Variants of an antibody Fv against a Brucellaceae DUF3303 domain-containing protein

The site on this DUF3303 domain-containing protein from Brucellaceae posed a mixed chemical problem. Nonpolar side chains lay among acidic and basic ones on a largely helical surface, so covering the former risked stripping water from the latter.

Target sequence: MQSGDKQVFQIQKSFGLELGRFRLKEGMSEAALQEAYQAMVTNHLSKQSGWCGQHLVKLGDGIFLDVAFAQTEDHAKTICASWRDQPVCDTFLAFIEPISMEFGTVL

Starting Fv: VH: QVQLQESGPGLVKPSQTLSLTCSFSGFSLTTASYGVGWIRQPSGKGLEWLAHIWSDDDKYYNPSLKSRLTISKDTSKNQVSLKITSVTAADTAVYFCARLILWSSTFDSWGQGTLVTVSS VL: DIQMTQSTSSLSASVGDRVTITCRASQSINGNLNWYQQKPGKAVKLLIYWADADESGVPSRFSGSGSGTDYTLTISSLQQEDFATYFCQQSKTSSATFGQGTKLEIK

Folding the sequences together gives this model.
Amino acid sequence: MQSGDKQVFQIQKSFGLELGRFRLKEGMSEAALQEAYQAMVTNHLSKQSGWCGQHLVKLGDGIFLDVAFAQTEDHAKTICASWRDQPVCDTFLAFIEPISMEFGTVL
Amino acid sequence: QVQLQESGPGLVKPSQTLSLTCSFSGFSLTTASYGVGWIRQPSGKGLEWLAHIWSDDDKYYNPSLKSRLTISKDTSKNQVSLKITSVTAADTAVYFCARLILWSSTFDSWGQGTLVTVSS
Amino acid sequence: DIQMTQSTSSLSASVGDRVTITCRASQSINGNLNWYQQKPGKAVKLLIYWADADESGVPSRFSGSGSGTDYTLTISSLQQEDFATYFCQQSKTSSATFGQGTKLEIK
């Protein structure tokens, strides 16, 4: 049921988190990165069991985050492993220089 | 089916250059997801990572061996090559190539290895 | 460079035993730890990635755990086919560093 007066962003306890940190490859456009990210989410990630939402976040110093939530931490790992052999994921990966990948559980 | 196979000279004399080739199938270095790495194992010892190369030609080398190593790829032939210069008996080992996964940095598929002996 | 230490070079156990193999990193690797199995005459096999995620096709008796600098591989009920050498490998940096290996011998 939607709230009548405002939208409340809620992240459930025990949701899993995938936190991917990366830079944009030299010569690549941020607009094209956003488009590739949206295609990956729309055409593949959002269809995976346990997916709960995700956002591309821009930080300072040319660093970006992929912030993804899933029903559990195990779902987050399984969804991330599902990137293998997916053209839309490969297109996104071609834009990025990965820095780190972390998983967690919402308390 | 992902498969990797190493080929090399078997026997190399000290001071020469060791050349190795990894031929693979079931994946390609036309995609950003994959790389290929080289790992060696001296008899009775552990695994030592040597180098790896990504589909965008980004290359990483073991710092203790970097001055002697050169990794390269031929994407159209599905081959990755490694050269080790100025070999000594310490370079005697089984040499493996393996597929590397970009987002997890795992070696998820390995060749069976090829023995290289450095001997006079 | 991050050094990986497997303090036990070999251990013996019987079929049915619970076996624990340990791995220590010289600095925190935040769960970026993989486990591999090597059998004579066979290709090296990835078992566990991200400290506790099972690779496809790995029997459920294998599990990984740990955080920070200290990680374990557990075989809950040892089988005859588990005779092998087990290696840990850190995946936090671009330099893949392996432990020295632990040889598991079945009595």
């Amino acid at each position: 049921m939607q709230s009548g007066d405002k939208q409340v962003f809620q992240i459930q306890k025990s949701f899993g988190l995938e936190l991917g940190r990366f830079r944009l490859k030299e010569g690549m456009s941020e607009a094209a990165l956003q488009e590739a990210y949206q295609a990956m989410v729309t055409n593949h990630l959002s269809k995976q069991s346990g997916w709960c939402g995700q956002h591309l976040v821009k930080l300072g110093d040319g660093i970006f985050l992929d912030v993804a939530f899933a029903q559990t931490e195990d779902h987050a790992k399984t969804i991330c492993a599902s990137w293998r052999d997916q053209p839309v994921c490969d297109t996104f990966l071609a834009f990025i220089e990965p820095i780190s990948m972390e998983f967690g559980t919402v308390l | 089916q992902v498969q990797l196979q190493e080929s090399g000279p078997g026997l190399v004399k000290p001071s020469q250059t060791l050349s190795l080739t990894c031929s693979f199938s079931g994946f390609s270095l036309t995609t950003a997801s994959y790389g290929v790495g080289w790992i060696r194992q001296p008899s009775g010892k552990g695994l030592e990572w040597l180098a790896h190369i990504w589909s965008d030609d980004d290359k990483y080398y073991n710092p203790s061996l970097k001055s002697r190593l050169t990794i390269s790829k031929d994407t159209s032939k599905n081959q990755v090559s490694l050269k080790i210069t100025s070999v000594t008996a310490a370079d005697t080992a089984v040499y493996f190539c393996a597929r590397l996964i970009l987002w997890s940095s795992t070696f998820d598929s390995w060749g069976q290895g090829t023995l290289v002996t450095v001997s006079s | 460079d991050i050094q990986m230490t497997q303090s036990t070079s070999s251990l013996s156990a019987s079929v049915g035993d619970r076996v624990t193999i340990t791995c220590r990193a010289s600095q925190s690797i935040n769960g970026n730890l993989n486990w591999y199995q090597q059998k004579p005459g066979k290709a090296v096999k990835l078992l566990i990635y991200w400290a506790d995620a099972d690779e496809s096709g790995v029997p459920s008796r294998f599990s990984g755990s740990g955080s920070g600098t200290d990680y374990t591989l557990t075989i809950s009920s040892l089988q005859q086919e588990d005779f092998a050498t087990y290696f840990c490998q850190q995946s936090k940096t671009s330099s893949a560093t392996f432990g020295q290996g632990t040889k598991l011998e079945i009595k």

All structures and binding outcomes described here were computational predictions, and none was measured. Binder residues carry the prefix H: (heavy) or L: (light), target residues have no prefix, and numbering is sequential along each chain. Each variant was made from and compared with the template, the best design up to that point.

(1) H:A32Y/H:I101E changed an alanine that lay against L93 and A94, with a backbone hydrogen bond to D90, and an isoleucine that grazed R84. The variant was predicted to bind much more weakly and could not be placed reliably on the target. Crowding by tyrosine or burial of the new charge may have been responsible.

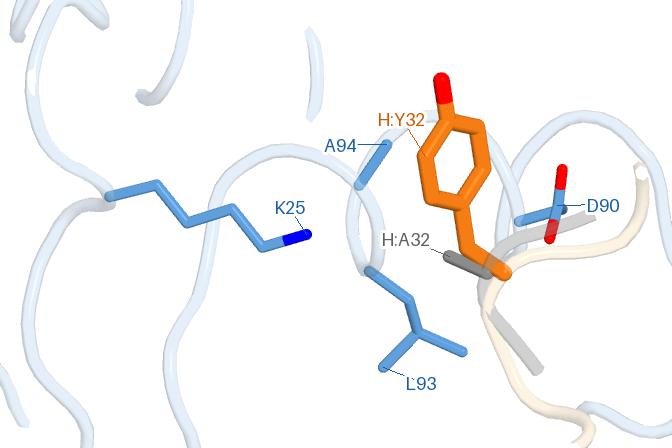
H:A32Y, laid onto the template's pose near K25, D90, L93 and A94, with the old side chain gray, the new one orange and target residues blue. Throughout, dashed lines are the polar contacts of just the one model drawn; the text counts only contacts that most of the models share.

(2) H:Y34L/L:D52I replaced a hydrogen-bond partner of D85 and a salt-bridge partner of K77. The predicted effect was strongly negative. No dependable complex emerged, but neither aliphatic side chain could have reproduced those polar interactions.

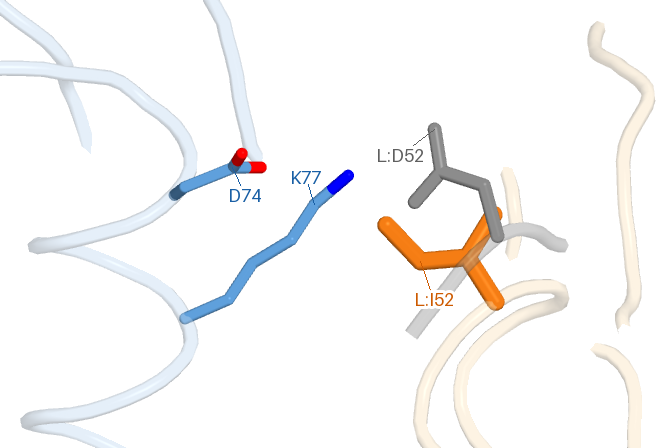
L:D52I beside target D74 and K77.

(3) H:D58T/H:S105L changed an aspartate close to the similarly charged E97 and a serine with no persistent target contact. This variant was predicted to bind more tightly and became the template. Neither new residue made a lasting contact. Relief of repulsion from E97 was a plausible cause, although an indirect contribution from leucine could not be excluded.

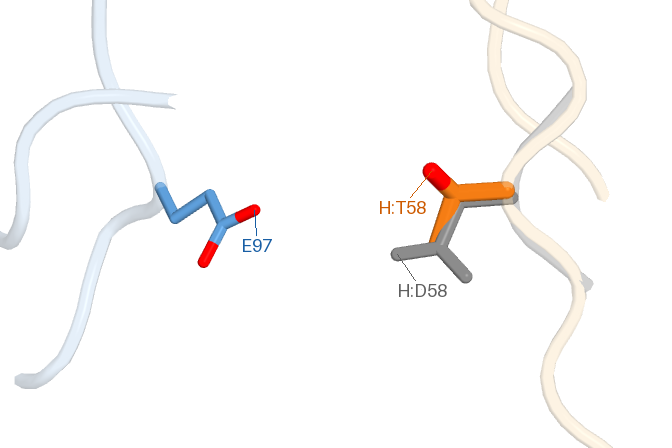
H:D58T and target E97.

(4) In H:Y34G/H:R99Y/L:D52S, the original tyrosine touched R84 and bonded to D85, the arginine lay near R84, and the aspartate paired with K77 close to D74. The changes were predicted to weaken binding greatly. Glycine lost contact, H:Y99 only brushed D85, and L:S52 hydrogen-bonded to K77. The bond from H:A32 to D90 also disappeared. These losses probably outweighed any relief of like-charge repulsion.

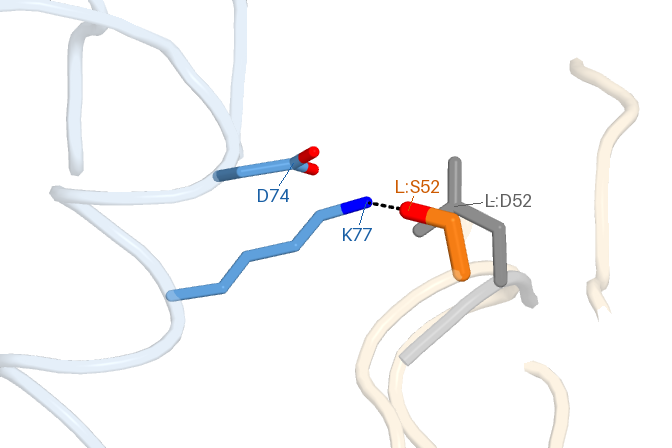
L:D52S beside target D74 and K77.

(5) H:W103D/L:N30R replaced a tryptophan that rested on W83, R84 and L93 and bonded to the C80 backbone, along with an asparagine hydrogen-bonded to E102. Much weaker binding was predicted. L:R30 formed a salt bridge with E102, but H:D103 made only glancing contacts. A small carboxylate was probably a poor substitute for a broad ring on this largely nonpolar patch.

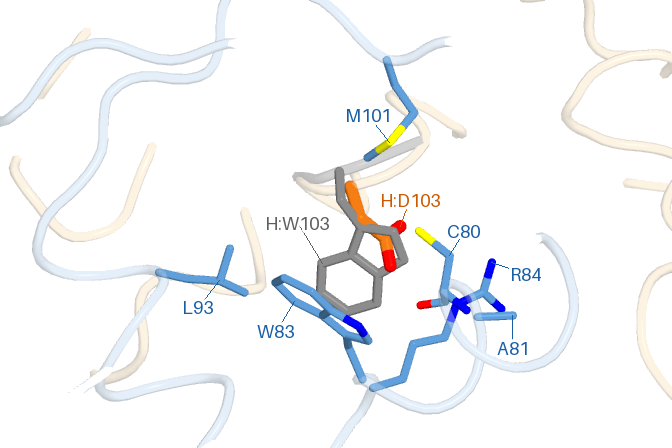
H:W103D among target C80, A81, W83, R84, L93 and M101.

(6) H:S33Y/L:N30G/L:E55R altered a serine that bonded to D90 through both backbone and side chain, the asparagine at E102, and a glutamate at the edge of R84. The predicted effect was large and negative. H:Y33 lay against W83, R84 and L93, while neither new light-chain residue held a contact. H:W103 lost R84 and H:A32 lost its D90 bond, suggesting that tyrosine displaced its neighbours, though its effect was not isolated.

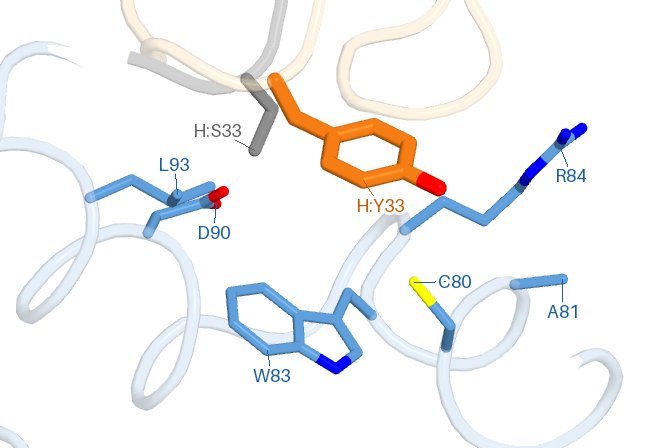
H:S33Y with target W83, R84, D90 and L93.

(7) H:S33R/L:D52H changed the same serine and the aspartate paired with K77. The pair was predicted to weaken binding sharply, and no reliable arrangement was found. Arginine may have been difficult to accommodate despite the nearby D90, and histidine offered K77 no negative charge.

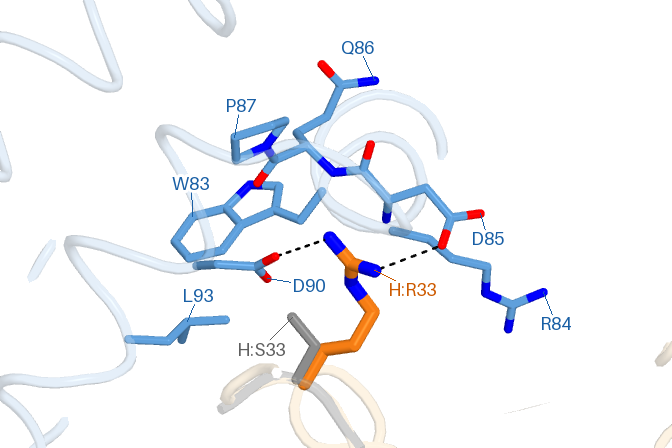
H:S33R with target W83, R84, D85, D90 and L93.

(8) H:D108G/L:Y49Q replaced a salt-bridge partner of R84 and a framework tyrosine that skimmed A81. The variant was predicted to bind far more weakly. Glycine made no lasting contact, glutamine only brushed A81 and R84, and L:N32 lost its hydrogen bond to the M101 backbone. Removing a countercharge for R84 was a likely contributor.

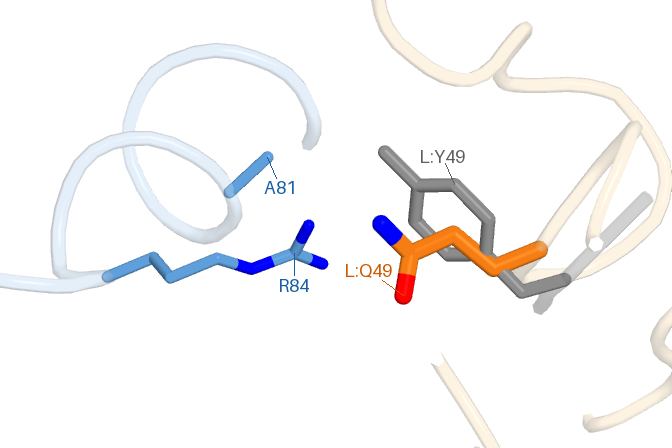
L:Y49Q near target A81 and R84.

(9) H:S33Y/H:W103L/H:D108Y changed the serine at D90, the tryptophan over W83 and L93, and the aspartate paired with R84. A strongly negative effect was predicted. The complex was too uncertain to interpret, but disturbing hydrogen bonding, aromatic packing and charge pairing together could account for the result.

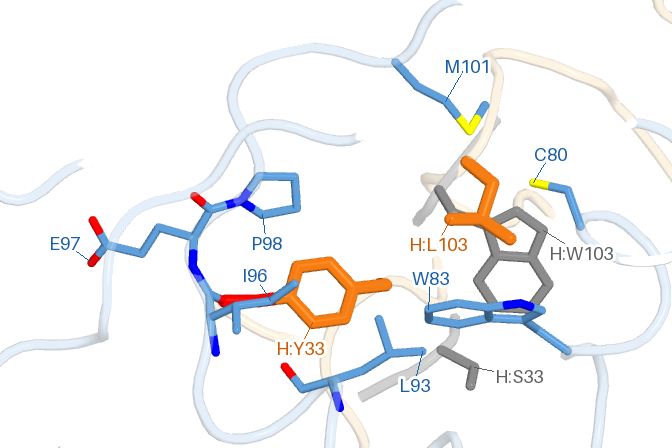
H:W103L and H:S33Y with target C80, W83, L93, P98 and M101.

(10) H:T31N/L:N30G replaced a threonine resting on D90 and the asparagine bonded to E102. Binding was predicted to be much weaker, with no trustworthy placement of the Fv. Glycine could not have kept the side-chain bond to E102, but the two changes could not be separated.

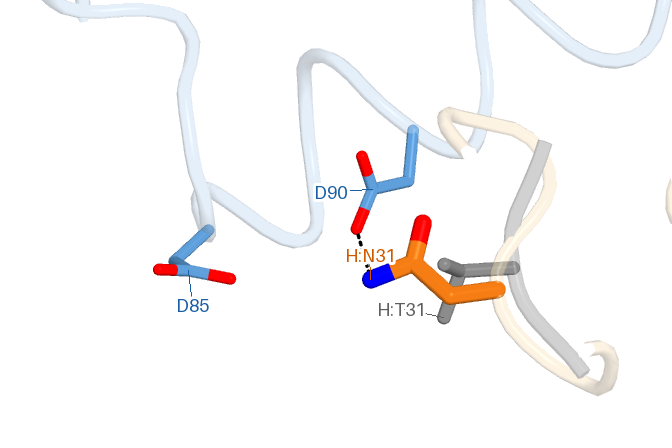
H:T31N near target D85 and D90.

(11) H:T31K/H:S33M/H:S104M altered two residues contacting D90 and, at H:104, a serine without a regular partner. The changes were predicted to strengthen binding, and all three entered the template. H:K31 still touched D90. H:M33 kept the backbone bond to D90 and packed against R84, D90 and L93, while H:M104 reached A81 and R84. Elsewhere, H:R99 paired with D85 and H:W103 gained M101. The flexible methionines probably filled space that the serines had left open.

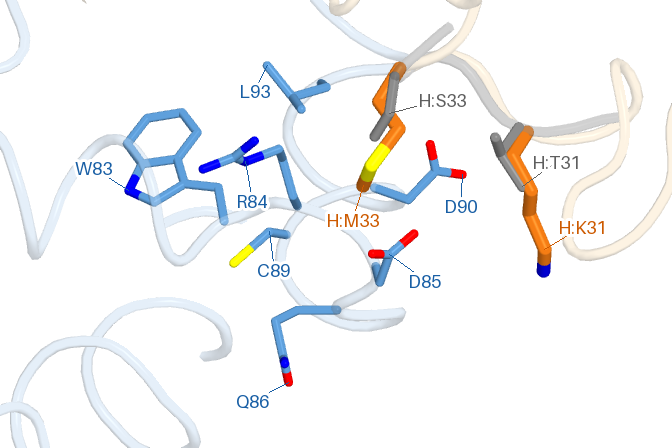
H:S33M and H:T31K with target R84, D85, C89, D90 and L93.

(12) H:W103S/H:D108W replaced the tryptophan, which now also touched M101, and the aspartate paired with R84. This variant was predicted to bind much more weakly. The Fv shifted, H:S103 merely grazed P98, and H:A32 lost its D90 bond. H:W108 lay against A81 and R84, but a ring there apparently could not make up for the lost packing and salt bridge.

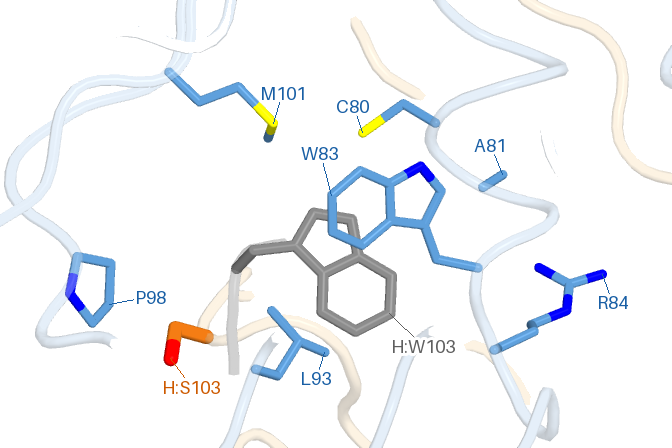
H:W103S among target C80, W83, R84, L93, P98 and M101.

(13) H:M33S/H:W103Y changed the methionine against R84, D90 and L93 and the tryptophan spanning W83, R84, L93 and M101. Predicted binding was essentially unchanged, and the template was retained. Serine regained its side-chain bond to D90. Tyrosine packed against C80, W83, L93 and M101 and hydrogen-bonded to the backbones of C80, A81 and R84. Another hydrogen-bonding aromatic therefore seemed acceptable, although opposing effects of the two changes might have cancelled.

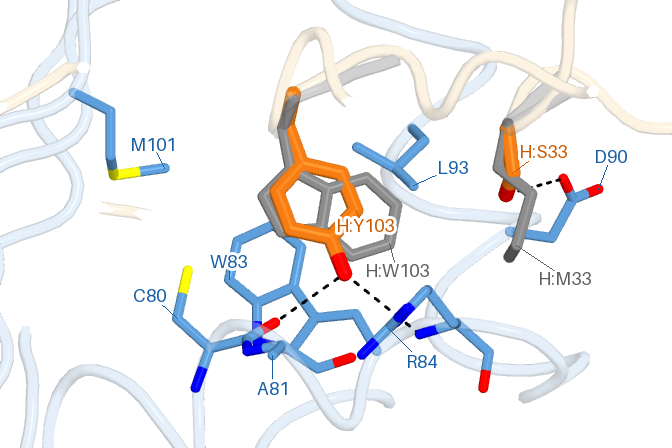
H:W103Y and H:M33S with target C80, A81, W83, R84, D90, L93 and M101.

(14) H:K31T/L:A96I replaced the lysine resting on D90 and an alanine with no persistent target contact. The predicted effect was positive, and the variant became the template. Threonine also touched D90, and isoleucine did not engage the target. H:A32 regained L93 while some packing elsewhere was lost, so the contacts did not clearly explain the gain.

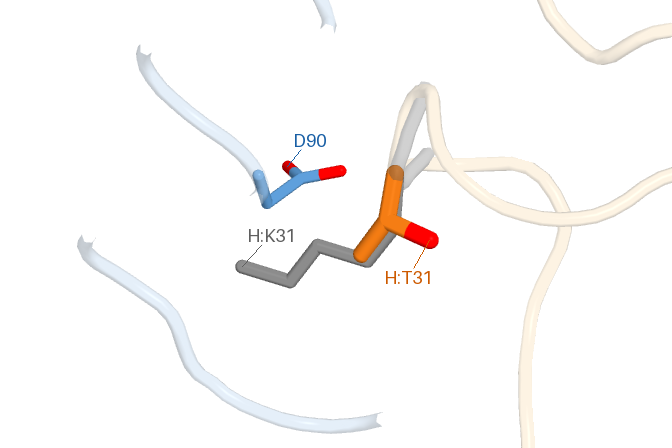
H:K31T beside target D90.

(15) H:I101V/L:E55R changed two neighbours of R84, the first packed against it and the second salt-bridged to it. The combination was predicted to weaken binding severely. Valine kept its contact, but L:R55 brought a positive charge close to R84, and H:W103 lost both R84 and its bond to C80. Repulsion was the likeliest explanation.

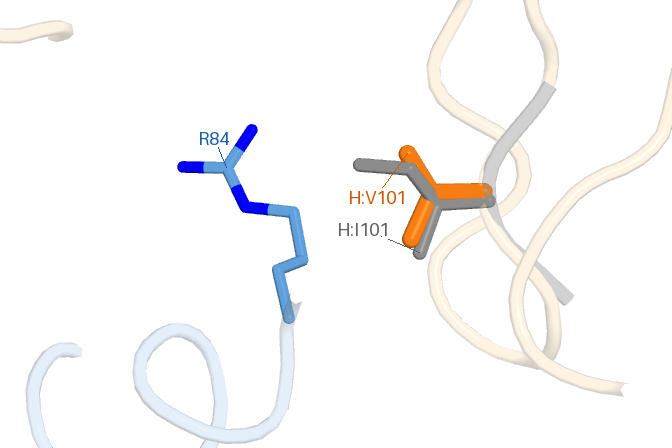
H:I101V beside target R84.

The best design was variant 14, which carried H:S33M/H:D58T/H:S104M/H:S105L/L:A96I. Its interface was modelled with confidence, and it was predicted to bind far more tightly than the starting Fv.

Final Fv: VH: QVQLQESGPGLVKPSQTLSLTCSFSGFSLTTAMYGVGWIRQPSGKGLEWLAHIWSDDTKYYNPSLKSRLTISKDTSKNQVSLKITSVTAADTAVYFCARLILWMLTFDSWGQGTLVTVSS VL: DIQMTQSTSSLSASVGDRVTITCRASQSINGNLNWYQQKPGKAVKLLIYWADADESGVPSRFSGSGSGTDYTLTISSLQQEDFATYFCQQSKTSSITFGQGTKLEIK

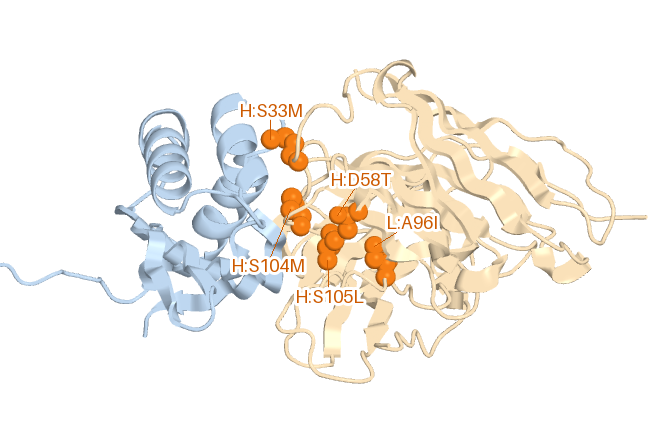
The final complex, with the target pale blue, the binder pale orange and side chains differing from the start shown as orange spheres.

Overall, the predictions favored aromatic packing surrounded by matched polar groups, although changes were always tested in combination. H:103 suited tryptophan, or apparently tyrosine, covering W83, L93 and M101 and bonding to the C80 backbone. The unvaried L:W50 covered K77, C80 and F103. Acidic residues were favored at H:108 and L:55 for R84 and at L:52 for K77, as were hydrogen bonds from H:Y34 to D85 and L:N30 to E102. Beside D90, the preference was for a small residue at H:32 and methionine or serine at H:33. Methionine at H:104 and a neutral H:58 accompanied predicted gains. The predictions disfavored variants with a nonaromatic H:103, tyrosine at H:32, tyrosine or arginine at H:33, or loss or reversal of the charges facing K77 and R84.